# Fitting a minibinder to an FMN reductase-like domain

How can a small helical protein cover exposed aromatic rings while also satisfying the charged and polar groups around them? That is the problem posed by this site on an NADPH-dependent FMN reductase-like domain-containing protein from Lactobacillales.

The target sequence is: MKFVNATHRNENDKRVFLNASKNVGGKTSLMAKDFFGNLTYQQVNLADYDIPQVGKGTREYDQVWNQVKNADVLLIGTPIYWSDVSGYLKTFMDHLDVNDDLKGADFYVIAQGMAIDQSEAVNTIYGSLSHFASRFGMHFVGIASNEKEVAQLNEQLQ

The starting binder, of 64 residues, is: SIEYTPEEQEFLKKQFAFQKEEGHTDEEIMDLLAYSYESYKEKGYDFPPQFLEIYKKYKEANNN

Computed backbone of the complex, before any changes:
Amino acid sequence: MKFVNATHRNENDKRVFLNASKNVGGKTSLMAKDFFGNLTYQQVNLADYDIPQVGKGTREYDQVWNQVKNADVLLIGTPIYWSDVSGYLKTFMDHLDVNDDLKGADFYVIAQGMAIDQSEAVNTIYGSLSHFASRFGMHFVGIASNEKEVAQLNEQLQ
Amino acid sequence: SIEYTPEEQEFLKKQFAFQKEEGHTDEEIMDLLAYSYESYKEKGYDFPPQFLEIYKKYKEANNN
């Protein structure tokens, strides 16, 4: 599902894949590889970092943010749990303070997995992540929930 | 004893199968449901009705 046109198509763009799946080499990461194609990107696995629930400190939150900030292209990949994002992503997003580090970035989402109602799950995830994109001044280009949609969104990087 | 409807049972089965395949424990799976509920409540969003009933039944059965 595409919402707006991408604005970053340069070979030297900073491209970050923020992986919210515990299964680092799983389907979510494979779909991210297909999304970027031959373009280089940095993979940041949330499951590799100790980020506490909000109100219990920050621990390794800054180590993740320092890799994500100033991205020209940001991809978040999450499994669909309870028709929503993973707990890793919920926790990470609860630590976010609004700033200009992602202003103007092209933002993409991969939402991988099965739901009772796939469209409702995608709409729920859109609702959560559209707020994030808006607060950080990003262009929310689209969400892919299957390989066909990944291929369609890949066209935006070309 | 928790009385889940057939629809709730099927959804629970699928959610547990998927999340366990991804490496999560039974406790982590249900903790995530509780976390999702609290997140929706804090933000003022309506929690999906199909999850609300599952969560209420789970919380009642584990009202320790």

All structures and binding effects described here are computed, not measured. The starting binder gathers its helices around the target loop carrying Y81 and W82. Each variant mutates the template, meaning the best binder so far.

## F18L

Binder F18, in helix 1, lies against target P79, Y81, Q112 and G113. Can leucine take its place? The mutation is predicted to be deleterious, and the model finds no reliable placement for the binder. Leucine probably cannot fill this space as a broad, flat ring does.

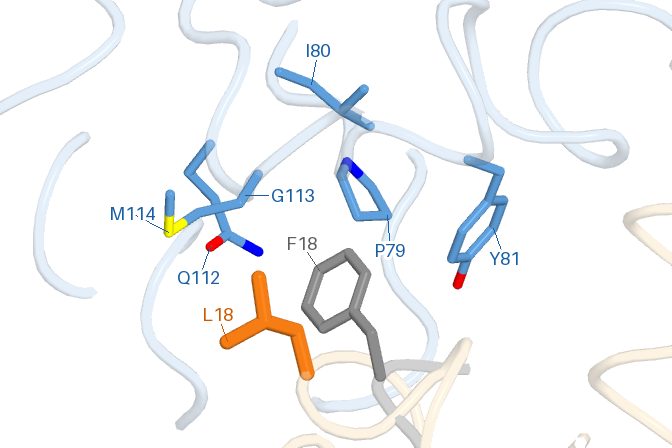
F18L, with the old side chain gray, the new one orange, and target residues including P79, Y81 and Q112 blue. Dashes in these pictures mark polar contacts in a single prediction; the text goes by what most predictions agree on, which may be fewer bonds.

## Y45L

What happens when Y45, a binder loop residue with no consistent target contact, becomes leucine? The result is a large predicted gain, and Y45L enters the template.

L45 rests on target T124. Binder Y40 gains a hydrogen bond to the backbone of target S83, and binder K43 gains one to target S128, while binder F11, L12 and M30 lose contact with target W82. The smaller residue may let the whole binder settle differently.

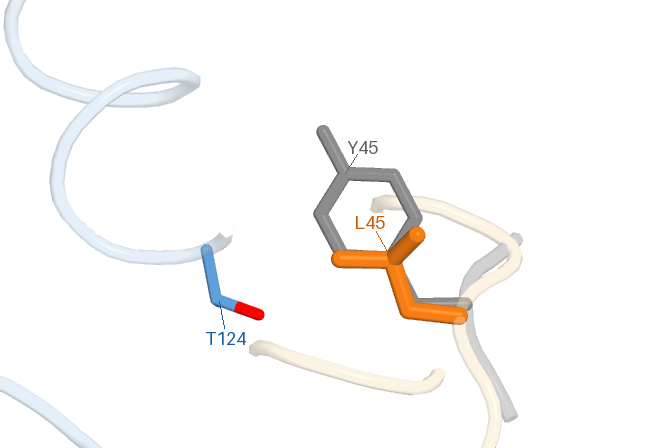
Y45L beside target T124, with the old binder laid onto the new pose.

## Y40T

Besides its bond to the target backbone, Y40 in helix 2 presses against target S83, D84 and T124. Would threonine, which also has a hydroxyl, serve? This variant scores below the template. T40 only grazes target D84 and is probably too short to reach tyrosine's other partners.

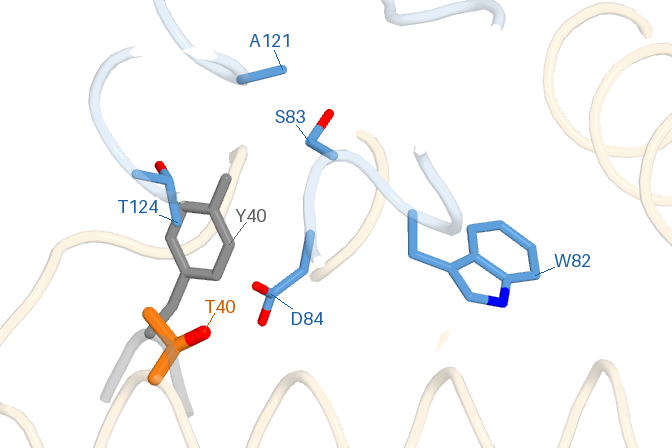
Y40T near target S83, D84 and T124.

## L33P+K43H

In helix 2, binder L33 touches target W82 and binder K43 hydrogen-bonds to target S128. How do proline and histidine fare there? By the model, the variant is far less likely to bind, and its position is uncertain. Proline may disrupt the helix and histidine may fall short of the serine, but the two effects cannot be separated.

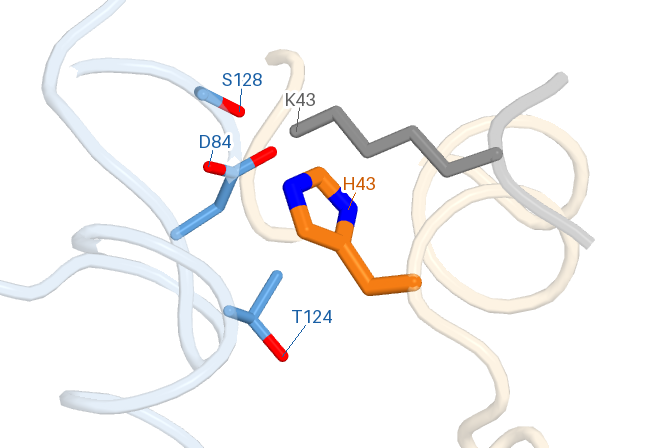
K43H near target D84, T124 and S128, with the variant laid onto the template's pose.

## I29Y+F51Y

Binder I29, in helix 2, meets target W82 through side-chain contact and a backbone hydrogen bond. Binder F51, in helix 3, touches target W82 and I116. What if both become tyrosine? The predicted loss is large, and no dependable complex emerges. Extra bulk and polarity around the tryptophan are plausible causes, from either mutation or both.

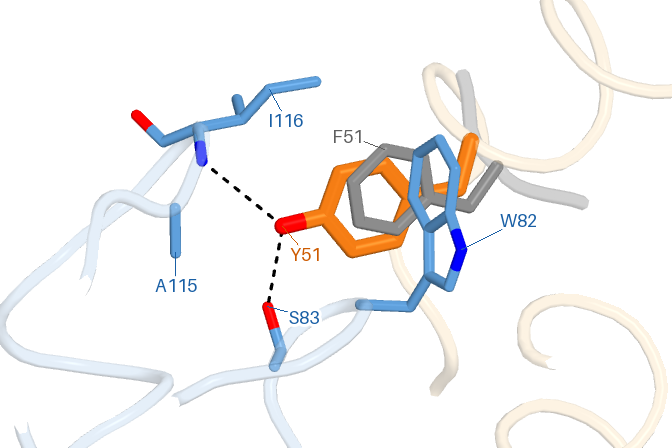
F51Y among target W82, S83, A115 and I116.

## F51W

Does tryptophan suit the place where binder F51 meets target W82 and I116? It is predicted to destabilize the complex. W51 keeps both contacts and adds a hydrogen bond to target S83, so the contacts do not explain the loss. Accommodating the larger ring may cost more than the bond returns.

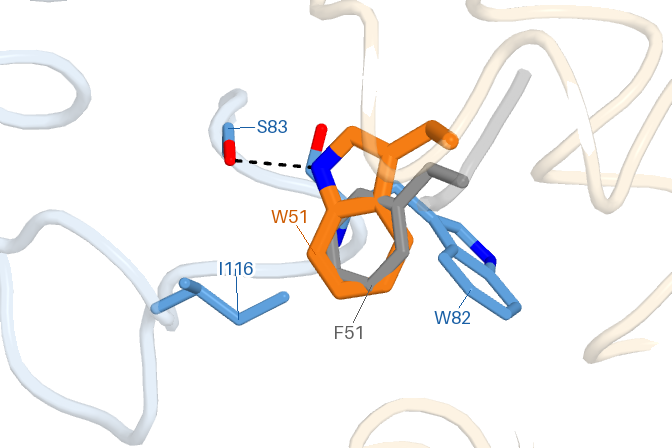
F51W with target W82, S83 and I116.

## L33F

Binder L33 leans on target W82. What does an aromatic ring do here? The variant scores far below the template. F33 still touches the tryptophan, as binder L12 and F16 now do, and binder F51 reaches target S83. These added contacts leave the loss unexplained, though the ring may strain the packing between the binder's helices.

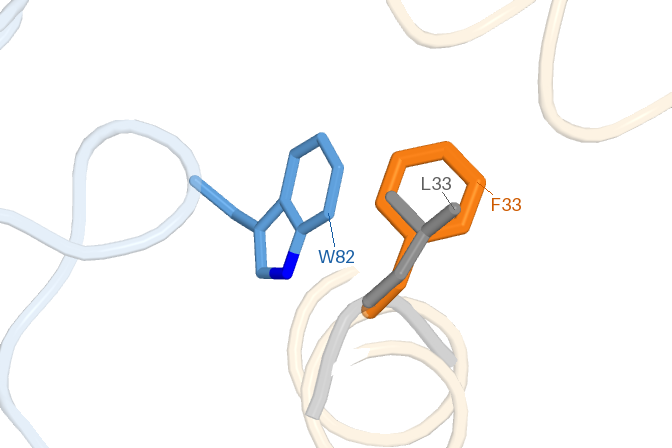
L33F beside target W82.

## Q19L+S36T

Binder Q19, in helix 1, rests on target Y81, while binder S36, in helix 2, just brushes target Y81, W82, D84 and K90. How do leucine and threonine compare? Together they are predicted to be strongly deleterious, leaving no trustworthy binding geometry. Losing the amide or adding a methyl near the target loop could be responsible, but neither is tested alone.

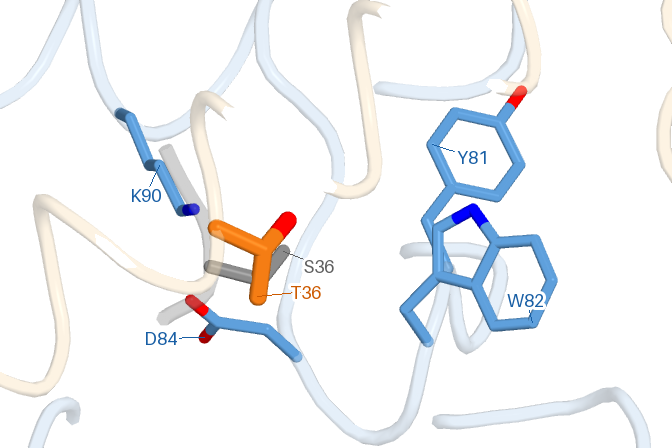
S36T near target Y81, W82, D84 and K90.

## E22R

Binder E22, in helix 1, hydrogen-bonds to target S21 and N23 and touches target Y81. What follows from reversing its charge? A large predicted loss follows, and the model cannot place the binder with confidence. Glutamate accepts hydrogen bonds, whereas the longer arginine donates them, which probably mismatches this polar patch.

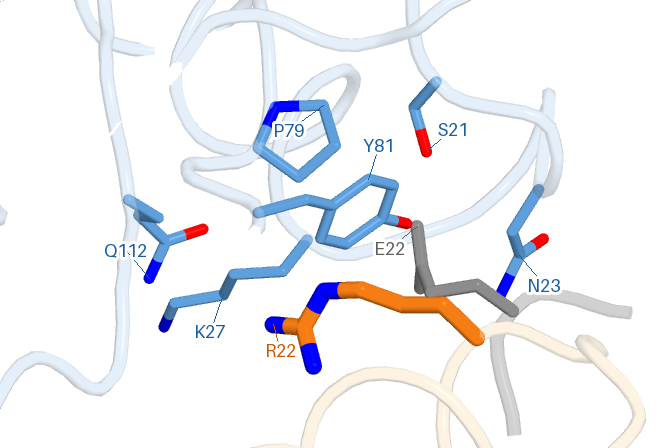
E22R with target residues including S21, N23, K27 and Y81.

## K14M

Binder K14, in helix 1, lies along target M114. Does swapping it for methionine matter? The mutation is predicted to be neutral, so the template keeps lysine. M14 makes the same contact, suggesting that lysine's hydrocarbon stem already provides comparable packing.

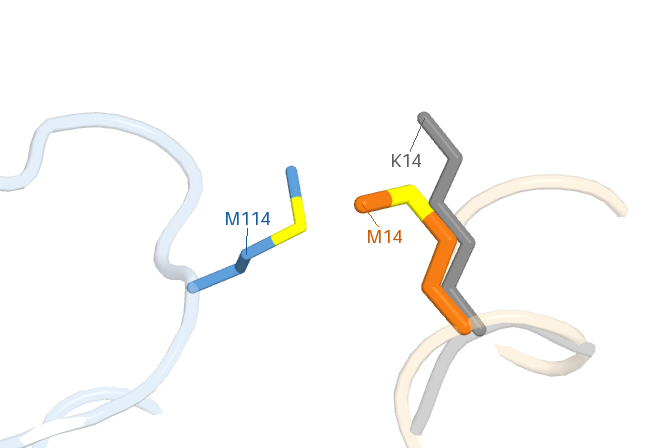
K14M beside target M114.

## Y35E+F51L

Binder Y35, in helix 2, touches target K90 and hydrogen-bonds to target D94, while binder F51 contacts target W82 and I116. What if these rings give way to glutamate and leucine? The pair is predicted to be beneficial, and both mutations join Y45L in the template.

E35 only skims target G87 and K90, and L51 keeps both of phenylalanine's partners. Binder F11 and L12 return to target W82, and F11 also reaches target A115. Leucine may leave room for helix 1, and glutamate may complement the target lysine's charge, but neither can be credited alone.

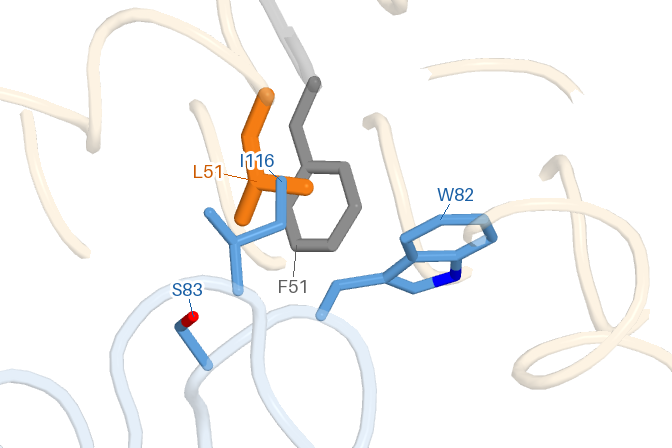
F51L with target W82, S83 and I116.

## Q50V

Binder Q50, in helix 3, sits against target I116. Is valine a match for this nonpolar neighbor? The variant is less likely to bind, by the model. V50 keeps the contact, but binder L12 leaves target W82. Valine branches at its beta carbon, next to the backbone, a shape that may sit poorly in this helix.

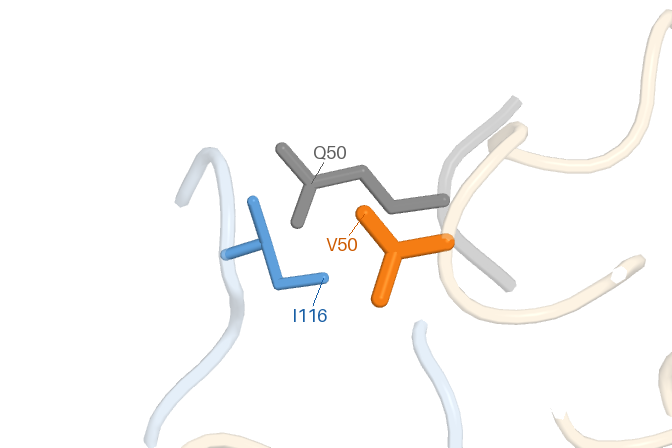
Q50V beside target I116.

## L33I

Can isoleucine, an isomer of leucine, stand in for binder L33 against target W82? The swap is predicted to destabilize the complex greatly.

I33 still touches the tryptophan, but binder H24 loses its packing against target K22. Hydrogen bonds from binder S39 and Y40 to target D84 and S83 also disappear. Since phenylalanine fares badly here too, leucine's particular shape may be what positions helix 2.

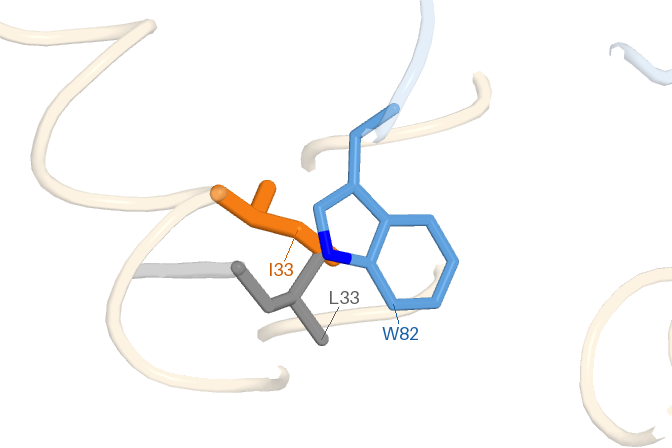
L33I beside target W82.

## Q50T

How does polar threonine behave where binder Q50 touches target I116? It brings a large predicted loss. T50 retains that contact, but binder S39 loses its bond to target D84, and binder Y40 neither bonds to nor packs against target S83. Threonine shares valine's short, branched shape, which may underlie both losses.

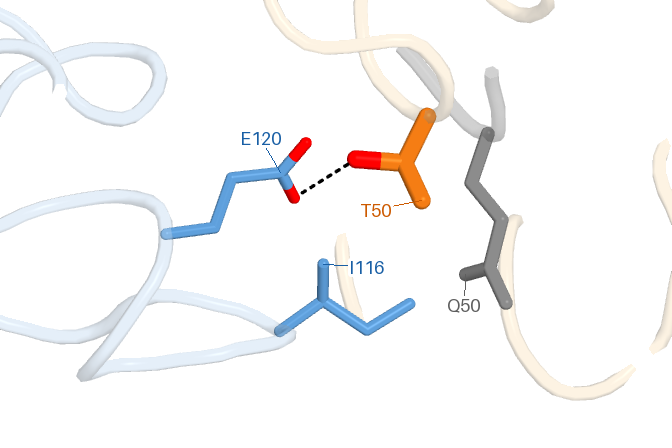
Q50T near target I116 and E120.

## F18L with Y45L+Y35E+F51L in place

Binder F18 still contacts target P79, Y81, Q112 and G113. How does leucine fare in the current template? The variant scores far below it and has no well-defined pose. Losses in two backgrounds suggest that the need for this ring is local to its pocket.

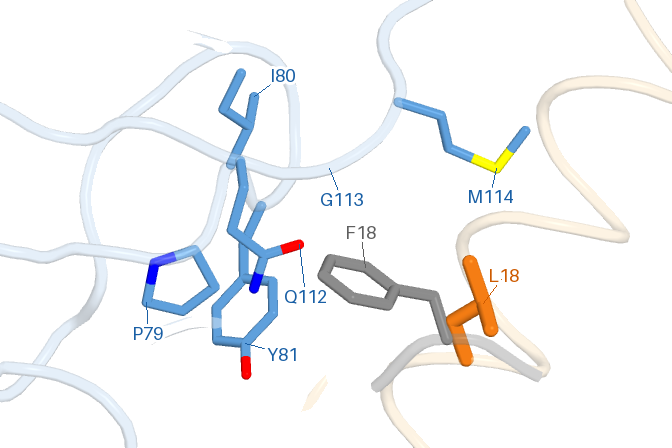
F18L near target P79, Y81, Q112 and G113, with the variant laid onto the template's pose.

## L32R

Binder L32, in helix 2, lies against target Y81 and W82. What does a charged arginine do beside these rings? It is predicted to stabilize the complex, and the template takes it up.

R32 keeps both ring contacts, adds target S86 and G87, forms a salt bridge with target D84 and hydrogen-bonds to the backbone of target V85. Binder S36 now presses on target D84 too. Arginine's stem probably replaces leucine's nonpolar surface while its tip reaches polar partners beyond.

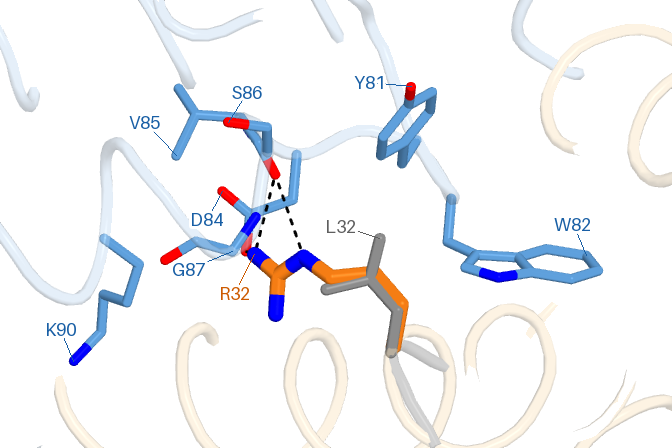
L32R among target residues including Y81, W82, D84 and V85.

## What this target wants

The best design carries L32R+Y35E+Y45L+F51L and scores far above the start, with a confidently predicted interface.

Its sequence is: SIEYTPEEQEFLKKQFAFQKEEGHTDEEIMDRLAESYESYKEKGLDFPPQLLEIYKKYKEANNN

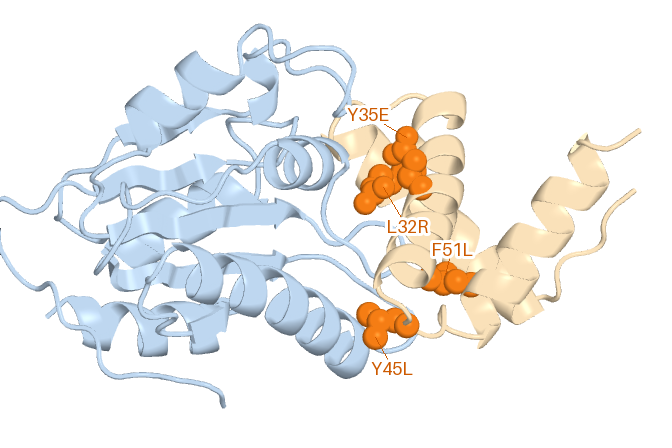
The final complex, with the target pale blue, the binder pale orange and side chains that differ from the start as orange spheres.

The predictions favor a closely fitted, largely nonpolar surface around target Y81 and W82. On the binder, that means phenylalanine at 18 and leucine at 33, supported by F11, L12, I29 and L51. Leucine is also favored over tyrosine at loop position 45, although it is not among the final design's steady contacts. E35 and L51 are supported only as a pair.

Around this center, the model prefers polar side chains with the reach to meet their partners. Binder E22 serves target S21, binder R32 pairs with target D84, and binder Y40 bonds to the backbone of target S83. Binder Q50 lies against target I116, while position 14 accepts lysine or methionine.

The predictions argue against shortening binder positions 18 or 40, reversing the charge at 22, reshaping 33, enlarging 51, or putting beta-branched residues at 50. Near the target's tryptophan, fit appears to matter more than added contacts.